User: The target is the UPF0235 protein GYA16_09815 from a Spirochaetota bacterium, or possibly one domain of it: MEECIITVKVIPKSSKNSAQLENGVLRIHLNAPPVDGKANKALVELLAEIVHVPKSSIEIVRGEKGRNKQIKIKGLNESIFMKRLEQYTNK
The starting design is an 87-residue minibinder: SNFNFENMSLKEMERFGRQIVNQLASLVGDDPELDKDLDEIMELIGQAVAKVKAEINTKEARKEAQKEFRKIERKRRRLIRKKRRQQ

Folding the sequences together gives this model.
Amino acid sequence: MEECIITVKVIPKSSKNSAQLENGVLRIHLNAPPVDGKANKALVELLAEIVHVPKSSIEIVRGEKGRNKQIKIKGLNESIFMKRLEQYTNK
Amino acid sequence: SNFNFENMSLKEMERFGRQIVNQLASLVGDDPELDKDLDEIMELIGQAVAKVKAEINTKEARKEAQKEFRKIERKRRRLIRKKRRQQ
């Protein structure tokens, strides 16, 4: 019953979807348009890919309409989340 | 608020910064004015951590990071007061 809550800053109008951990701050670049939940869908899909969990395990719990979003991820803790993010950013 | 950075590792400092951000994000919700304040705090955290990384974790770099985190603490308190006035 592990889970973690993370905060991400979404940067729209990027050339591709990517995630970067910059000085402890998680930044998510999205190519998706910032309309009608498309950016949020792309965010969930990207995070699911990075940390190898089903999309259904990921929920935006705060900031759904803002650039700073709080995300709950079931099935892993923060330590594992950070390890998988680091593996993603190092490839 | 009485954290001492003298012996804190870079990884611990990054985690401390993320804890501040998580606390404030919970308060901000979807409020655009507070979300802008949170952006400023996140930038300051990033700058403080970057100084420690760039200066090879020296005692001087840690003193500057401590100074930046005092500024971050002042802005955190201001954000919390703004949220309380909206209630």
Where does it sit?

Reply: All structures and outcomes here are model predictions, not experimental results. The binder's first helix lies along target strand residues I5 and T7, reaching the N23–G24 loop and helical E78 and M82. Its connecting loop meets target G63–K65, and its second helix faces target K9, N23, R27, R67 and N68.

User: Taking that design as the baseline, rate the binder mutations V21->L, N22->T and V49->R: do they help, hurt or leave binding unchanged?

Reply: They are predicted to hurt. In the baseline, V21 rests against target T7 and V49 against target N23, while N22 hydrogen-bonds to T7 and the backbone of target I5 and T7. The mutant has no reliable placement, and no single mutation can be blamed.

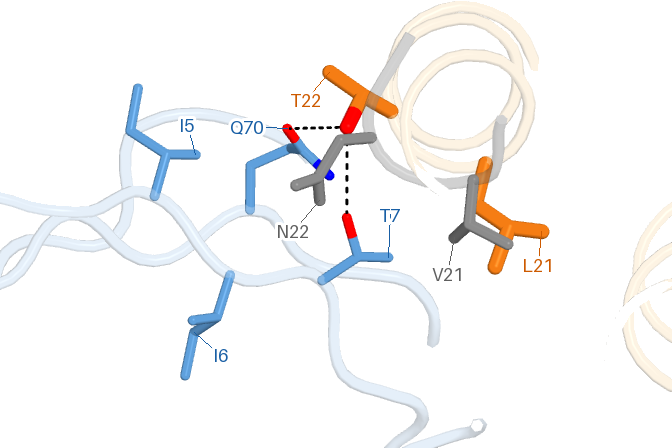
N22->T and V21->L near target I5, I6, T7 and Q70, with old side chains gray, new ones orange and target residues blue. Here and below, any dashes link polar atoms that lie close in one sampled model; the discussion ignores those that don't recur across predictions.

User: Does N22->F alone sacrifice binding strength?

Reply: Yes, predicted strength drops, and the docking becomes uncertain. Asparagine's amide can both donate and accept hydrogen bonds, which suits an exposed strand backbone. Phenylalanine cannot replace those bonds to target I5 and T7, a likely reason for the loss.

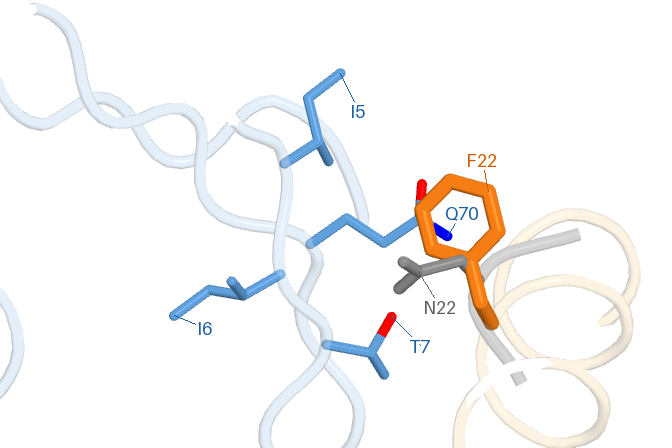
N22->F beside target I5, I6, T7 and Q70.

User: Do E14->S, G46->V and A50->G favour binding or disfavour it?

Reply: The prediction favours them, so this mutant becomes the baseline. G46 only grazes target N23, whereas V46 nestles against target E22 and V25 and hydrogen-bonds to N23 through its backbone. Binder M42 also gains contact with V25. However, S14 loosens contact with target N23 and G24, binder K53 loses its bond to N23, and position 50 remains marginal. Valine filling a gap is a plausible explanation, though untested alone.

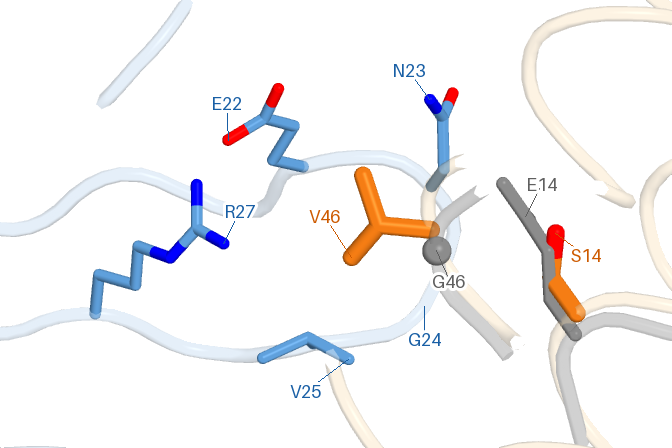
G46->V and E14->S with target E22, N23, G24, V25 and R27.

User: Is the combination N22->H, D30->R and L38->G harmful or helpful?

Reply: Very harmful, by prediction, with no dependable pose. It alters N22's strand-binding amide, reverses the charge where D30 bonds to the backbone of target E64 and K65, and removes the leucine leaning on target N68. Any of these could matter.

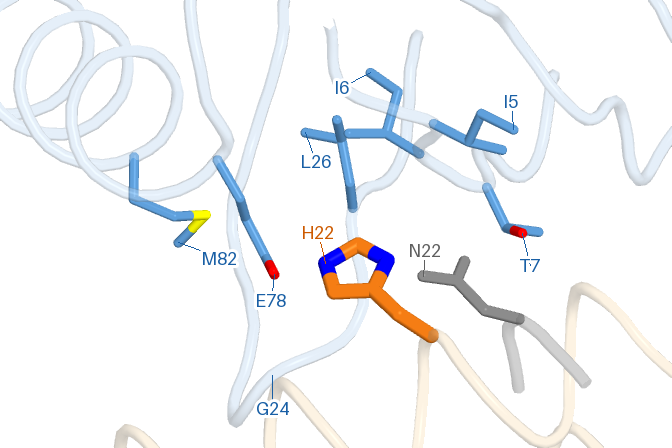
N22->H, overlaid on the earlier pose, with target I5, I6, T7, G24 and L26.

User: True or false: the N22->E, D35->P, E43->F mutant binds less tightly than the baseline.

Reply: True, it is predicted to bind far less tightly, and its position is unresolved. Besides replacing N22's amide, it removes the side chains that hydrogen-bond to target N68 (D35) and form a salt bridge with target R27 (E43). Proline may also distort the second helix.

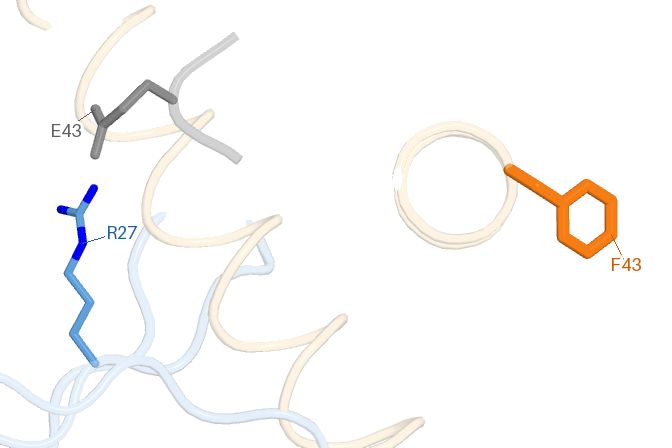
E43->F, overlaid on the earlier pose, with target R27.

User: How would you rate S14->E, G29->D and T58->S?

Reply: They help in the model, giving a new baseline. Restored E14 again lies against target N23 and G24. Where G29 only brushes target G63, D29 hydrogen-bonds to its backbone and touches target R62. Position 58 has no lasting contact either way. Elsewhere, binder K11 pairs with target E86, R18 bonds to target G24's backbone, and K53 regains target N23, although M42 slips off target V25. The credit cannot be divided.

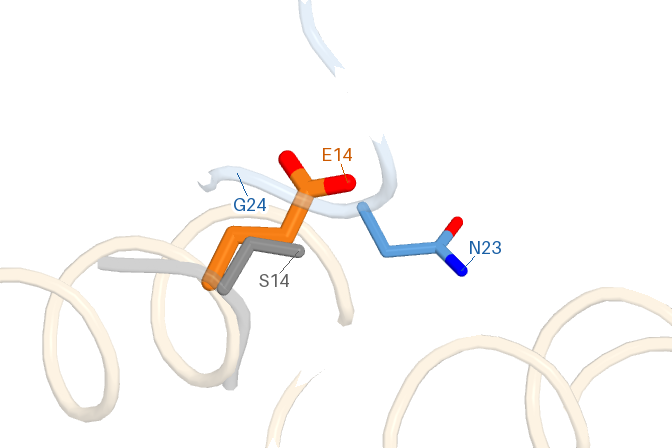
S14->E beside target N23 and G24.

User: Do D29->H, G50->R and K53->M cost binding strength?

Reply: Yes, a great deal of predicted strength, and no convincing complex emerges. The mutations remove D29's carboxylate near target G63 and the K53 amine that bonds to target N23. Arginine might also crowd N23, which G50 only skims.

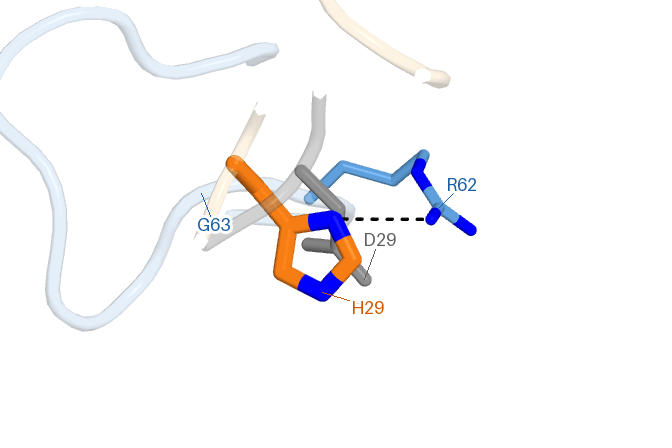
D29->H near target R62 and G63.

User: Do D35->K, L38->M and V46->I favour or disfavour binding?

Reply: They strongly disfavour it in the prediction, leaving the pose undetermined. Baseline D35 bonds to target N68 and pairs with target R67, which lysine could repel. The other mutations look mild, but reshape the contacts of L38 with target N68 and V46 with target E22 and V25, so they cannot be cleared.

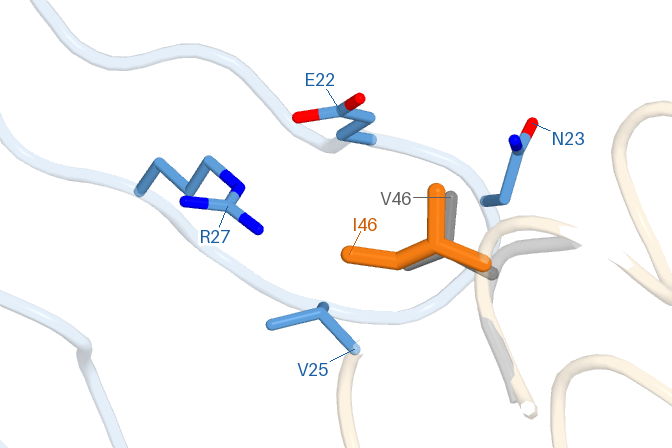
V46->I among target E22, N23, V25 and R27.

User: Is N57->G harmful or helpful?

Reply: Helpful, according to the model, and it joins the baseline. Neither residue at this loop position holds any contact with the target, and binder D35 and D39 actually lose their salt bridges to target R67. The contacts do not explain the gain. Glycine may simply suit the loop's shape.

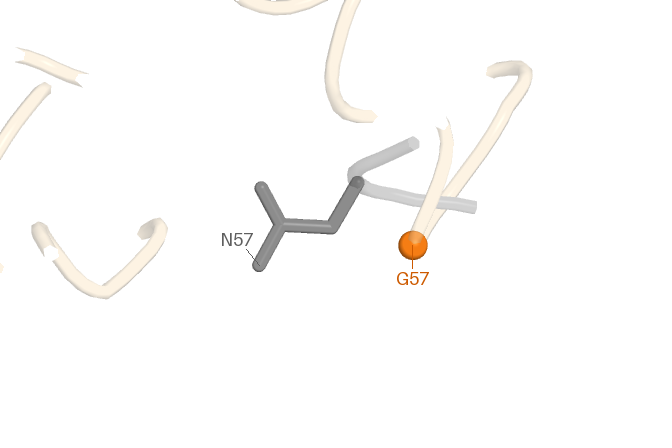
N57->G, with no target residue close enough to be drawn.

User: True or false: I45->D weakens binding relative to the baseline.

Reply: True, predicted binding is much weaker, with no trustworthy docking. I45 only grazes target V25, so lost contact explains little. The isoleucine may instead support the binder's own hydrophobic core, where a charge would be costly.

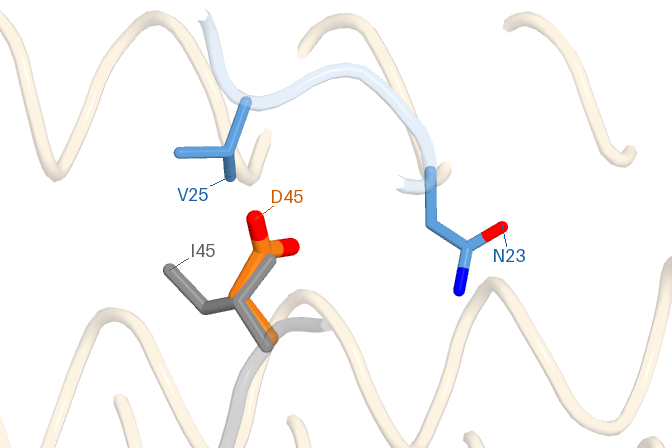
I45->D, overlaid on the earlier pose, with target N23 and V25.

User: Rate K11->Y, A25->N and D35->S.

Reply: They hurt badly in the prediction. Y11 gives up K11's salt bridge with target E86, and S35 loses D35's hydrogen bond to target N68. While A25 sits against target T7 and Q70, N25 bonds to T7 and touches N68. Binder D29 and D30 also lose bonds to the backbone of target G63–K65. The new bond apparently cannot offset these losses.

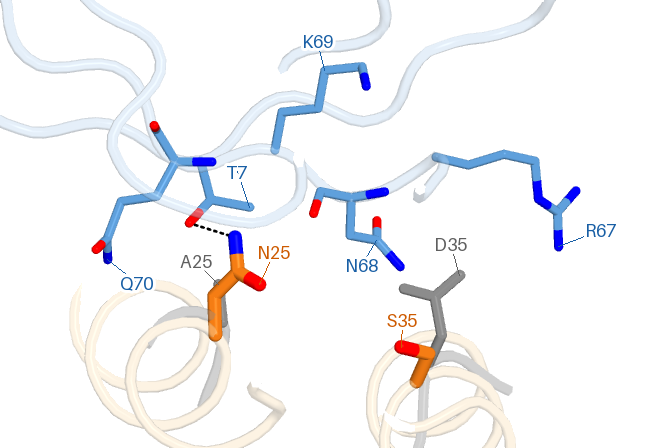
A25->N and D35->S with target T7, R67, N68, K69 and Q70.

User: Is strength sacrificed with E14->D, A25->L and V46->M?

Reply: Yes, the computed loss is large, and the binder finds no clear placement. Aspartate shortens the reach toward target N23 and G24. Leucine and methionine add bulk where A25 already meets target T7 and Q70, and V46 meets target E22, N23 and V25. Crowding is possible but unproven.

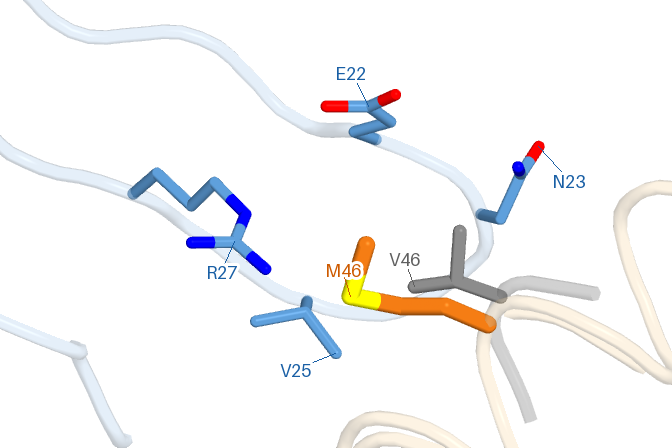
V46->M among target E22, N23, V25 and R27.

User: Are R18->K, S26->P and M42->F favourable or unfavourable?

Reply: Strongly unfavourable in the model, which cannot settle on a pose. R18 pairs with target E78, lies against M82 and bonds to G24's backbone; lysine keeps the charge but has fewer hydrogen-bond donors. Proline could bend the helix where S26's backbone bonds to target R62, and phenylalanine stiffens a side chain at the fringe of target K9, V25 and N68.

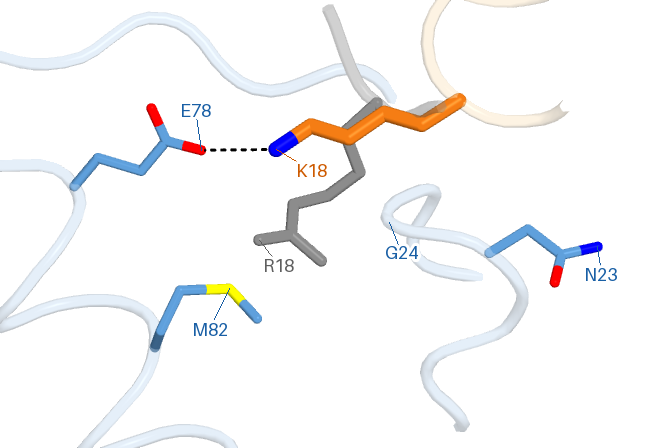
R18->K with target N23, G24, E78 and M82.

User: Are E14->D, R18->W and E43->Q harmful or helpful?

Reply: Very harmful, the prediction suggests, and the arrangement is uncertain. The mutant shortens E14 beside target N23 and removes the charges that pair R18 with target E78 and E43 with target R27. Lost charge complementarity may be responsible.

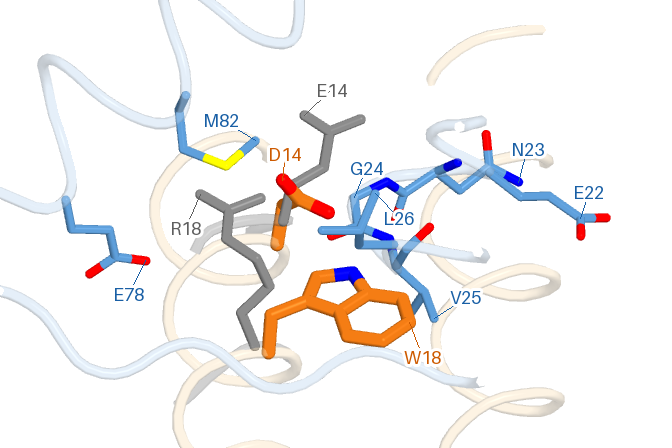
R18->W and E14->D, overlaid on the earlier pose, with target E22–L26, E78 and M82.

User: True or false: R18->W, S26->D and D29->G together bind less tightly than the baseline.

Reply: True, far less tightly by prediction. Here W18 does dock, against target I6, L21, L26, F81 and M82, and hydrogen-bonds to E78, but arginine's salt bridge and G24 bond are gone. D26 loses the bond to target R62, and G29 the bond to target G63. Binder D30 picks up G63 but releases K65 and G66. Extra hydrophobic contact, including binder M42 against target V25 and N68, seems not to compensate.

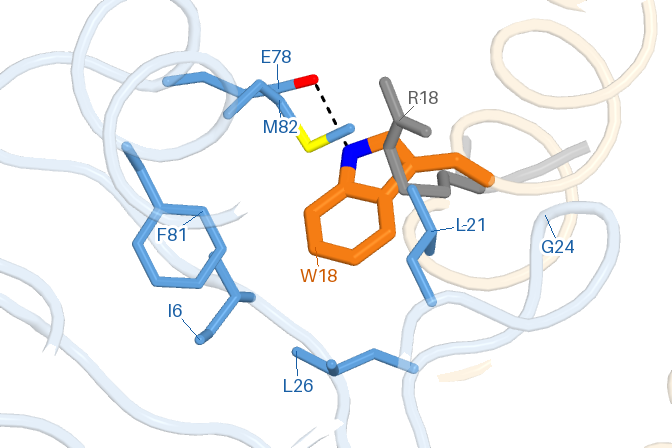
R18->W among target I6, L21, G24, L26, E78, F81 and M82.

User: Rate K11->Y, R18->I and L38->F.

Reply: They are predicted to hurt severely, with no credible pose. Neither Y11 nor I18 can form the original salt bridges to target E86 and E78, and phenylalanine adds bulk where L38 meets target N68. Their separate effects are unknown.

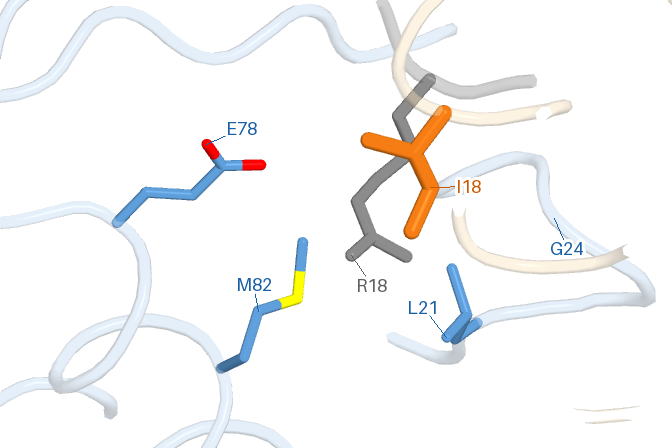
R18->I near target L21, G24, E78 and M82.

User: Which design is best overall?

Reply: The one carrying G29->D, G46->V, A50->G, N57->G and T58->S, with E14 restored. It is predicted to bind far better than the start, through a confidently modelled interface: SNFNFENMSLKEMERFGRQIVNQLASLVDDDPELDKDLDEIMELIVQAVGKVKAEIGSKEARKEAQKEFRKIERKRRRLIRKKRRQQ

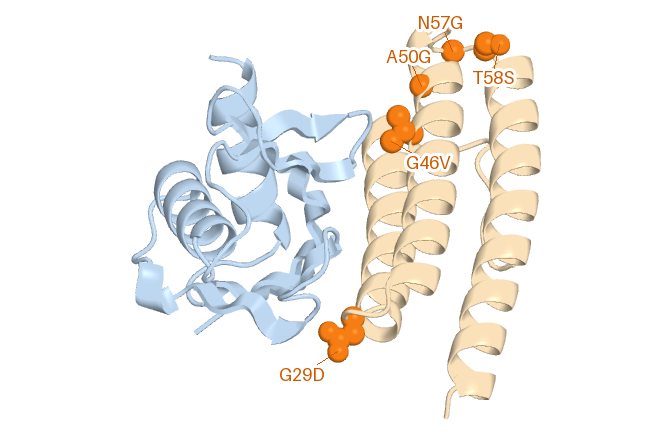
The final complex, with the target pale blue, the binder pale orange and side chains that differ from the start as orange spheres.

User: What does this target want from a binder?

Reply: The predictions favour asparagine at binder position 22, bonding to the target's I5–T7 strand, flanked by compact V21 and A25. They favour aspartates at 29 and 30 for the target's G63–G66 backbone, D35 and L38 against target N68, and valine at 46 against target E22, N23 and V25, with E14 and K53 also meeting N23. Charges should be complementary: binder K11, R18, D39 and E43 face target E86, E78, K9 and R27 respectively.

Away from the main contacts, the predictions favour glycine at 57 and keeping isoleucine at 45. They argue against replacing N22, trading salt bridges for hydrophobic bulk, enlarging snug side chains or putting proline in the helices. Only N22->F, I45->D and N57->G are tested alone, so the other preferences are inferred from contacts and combined mutations.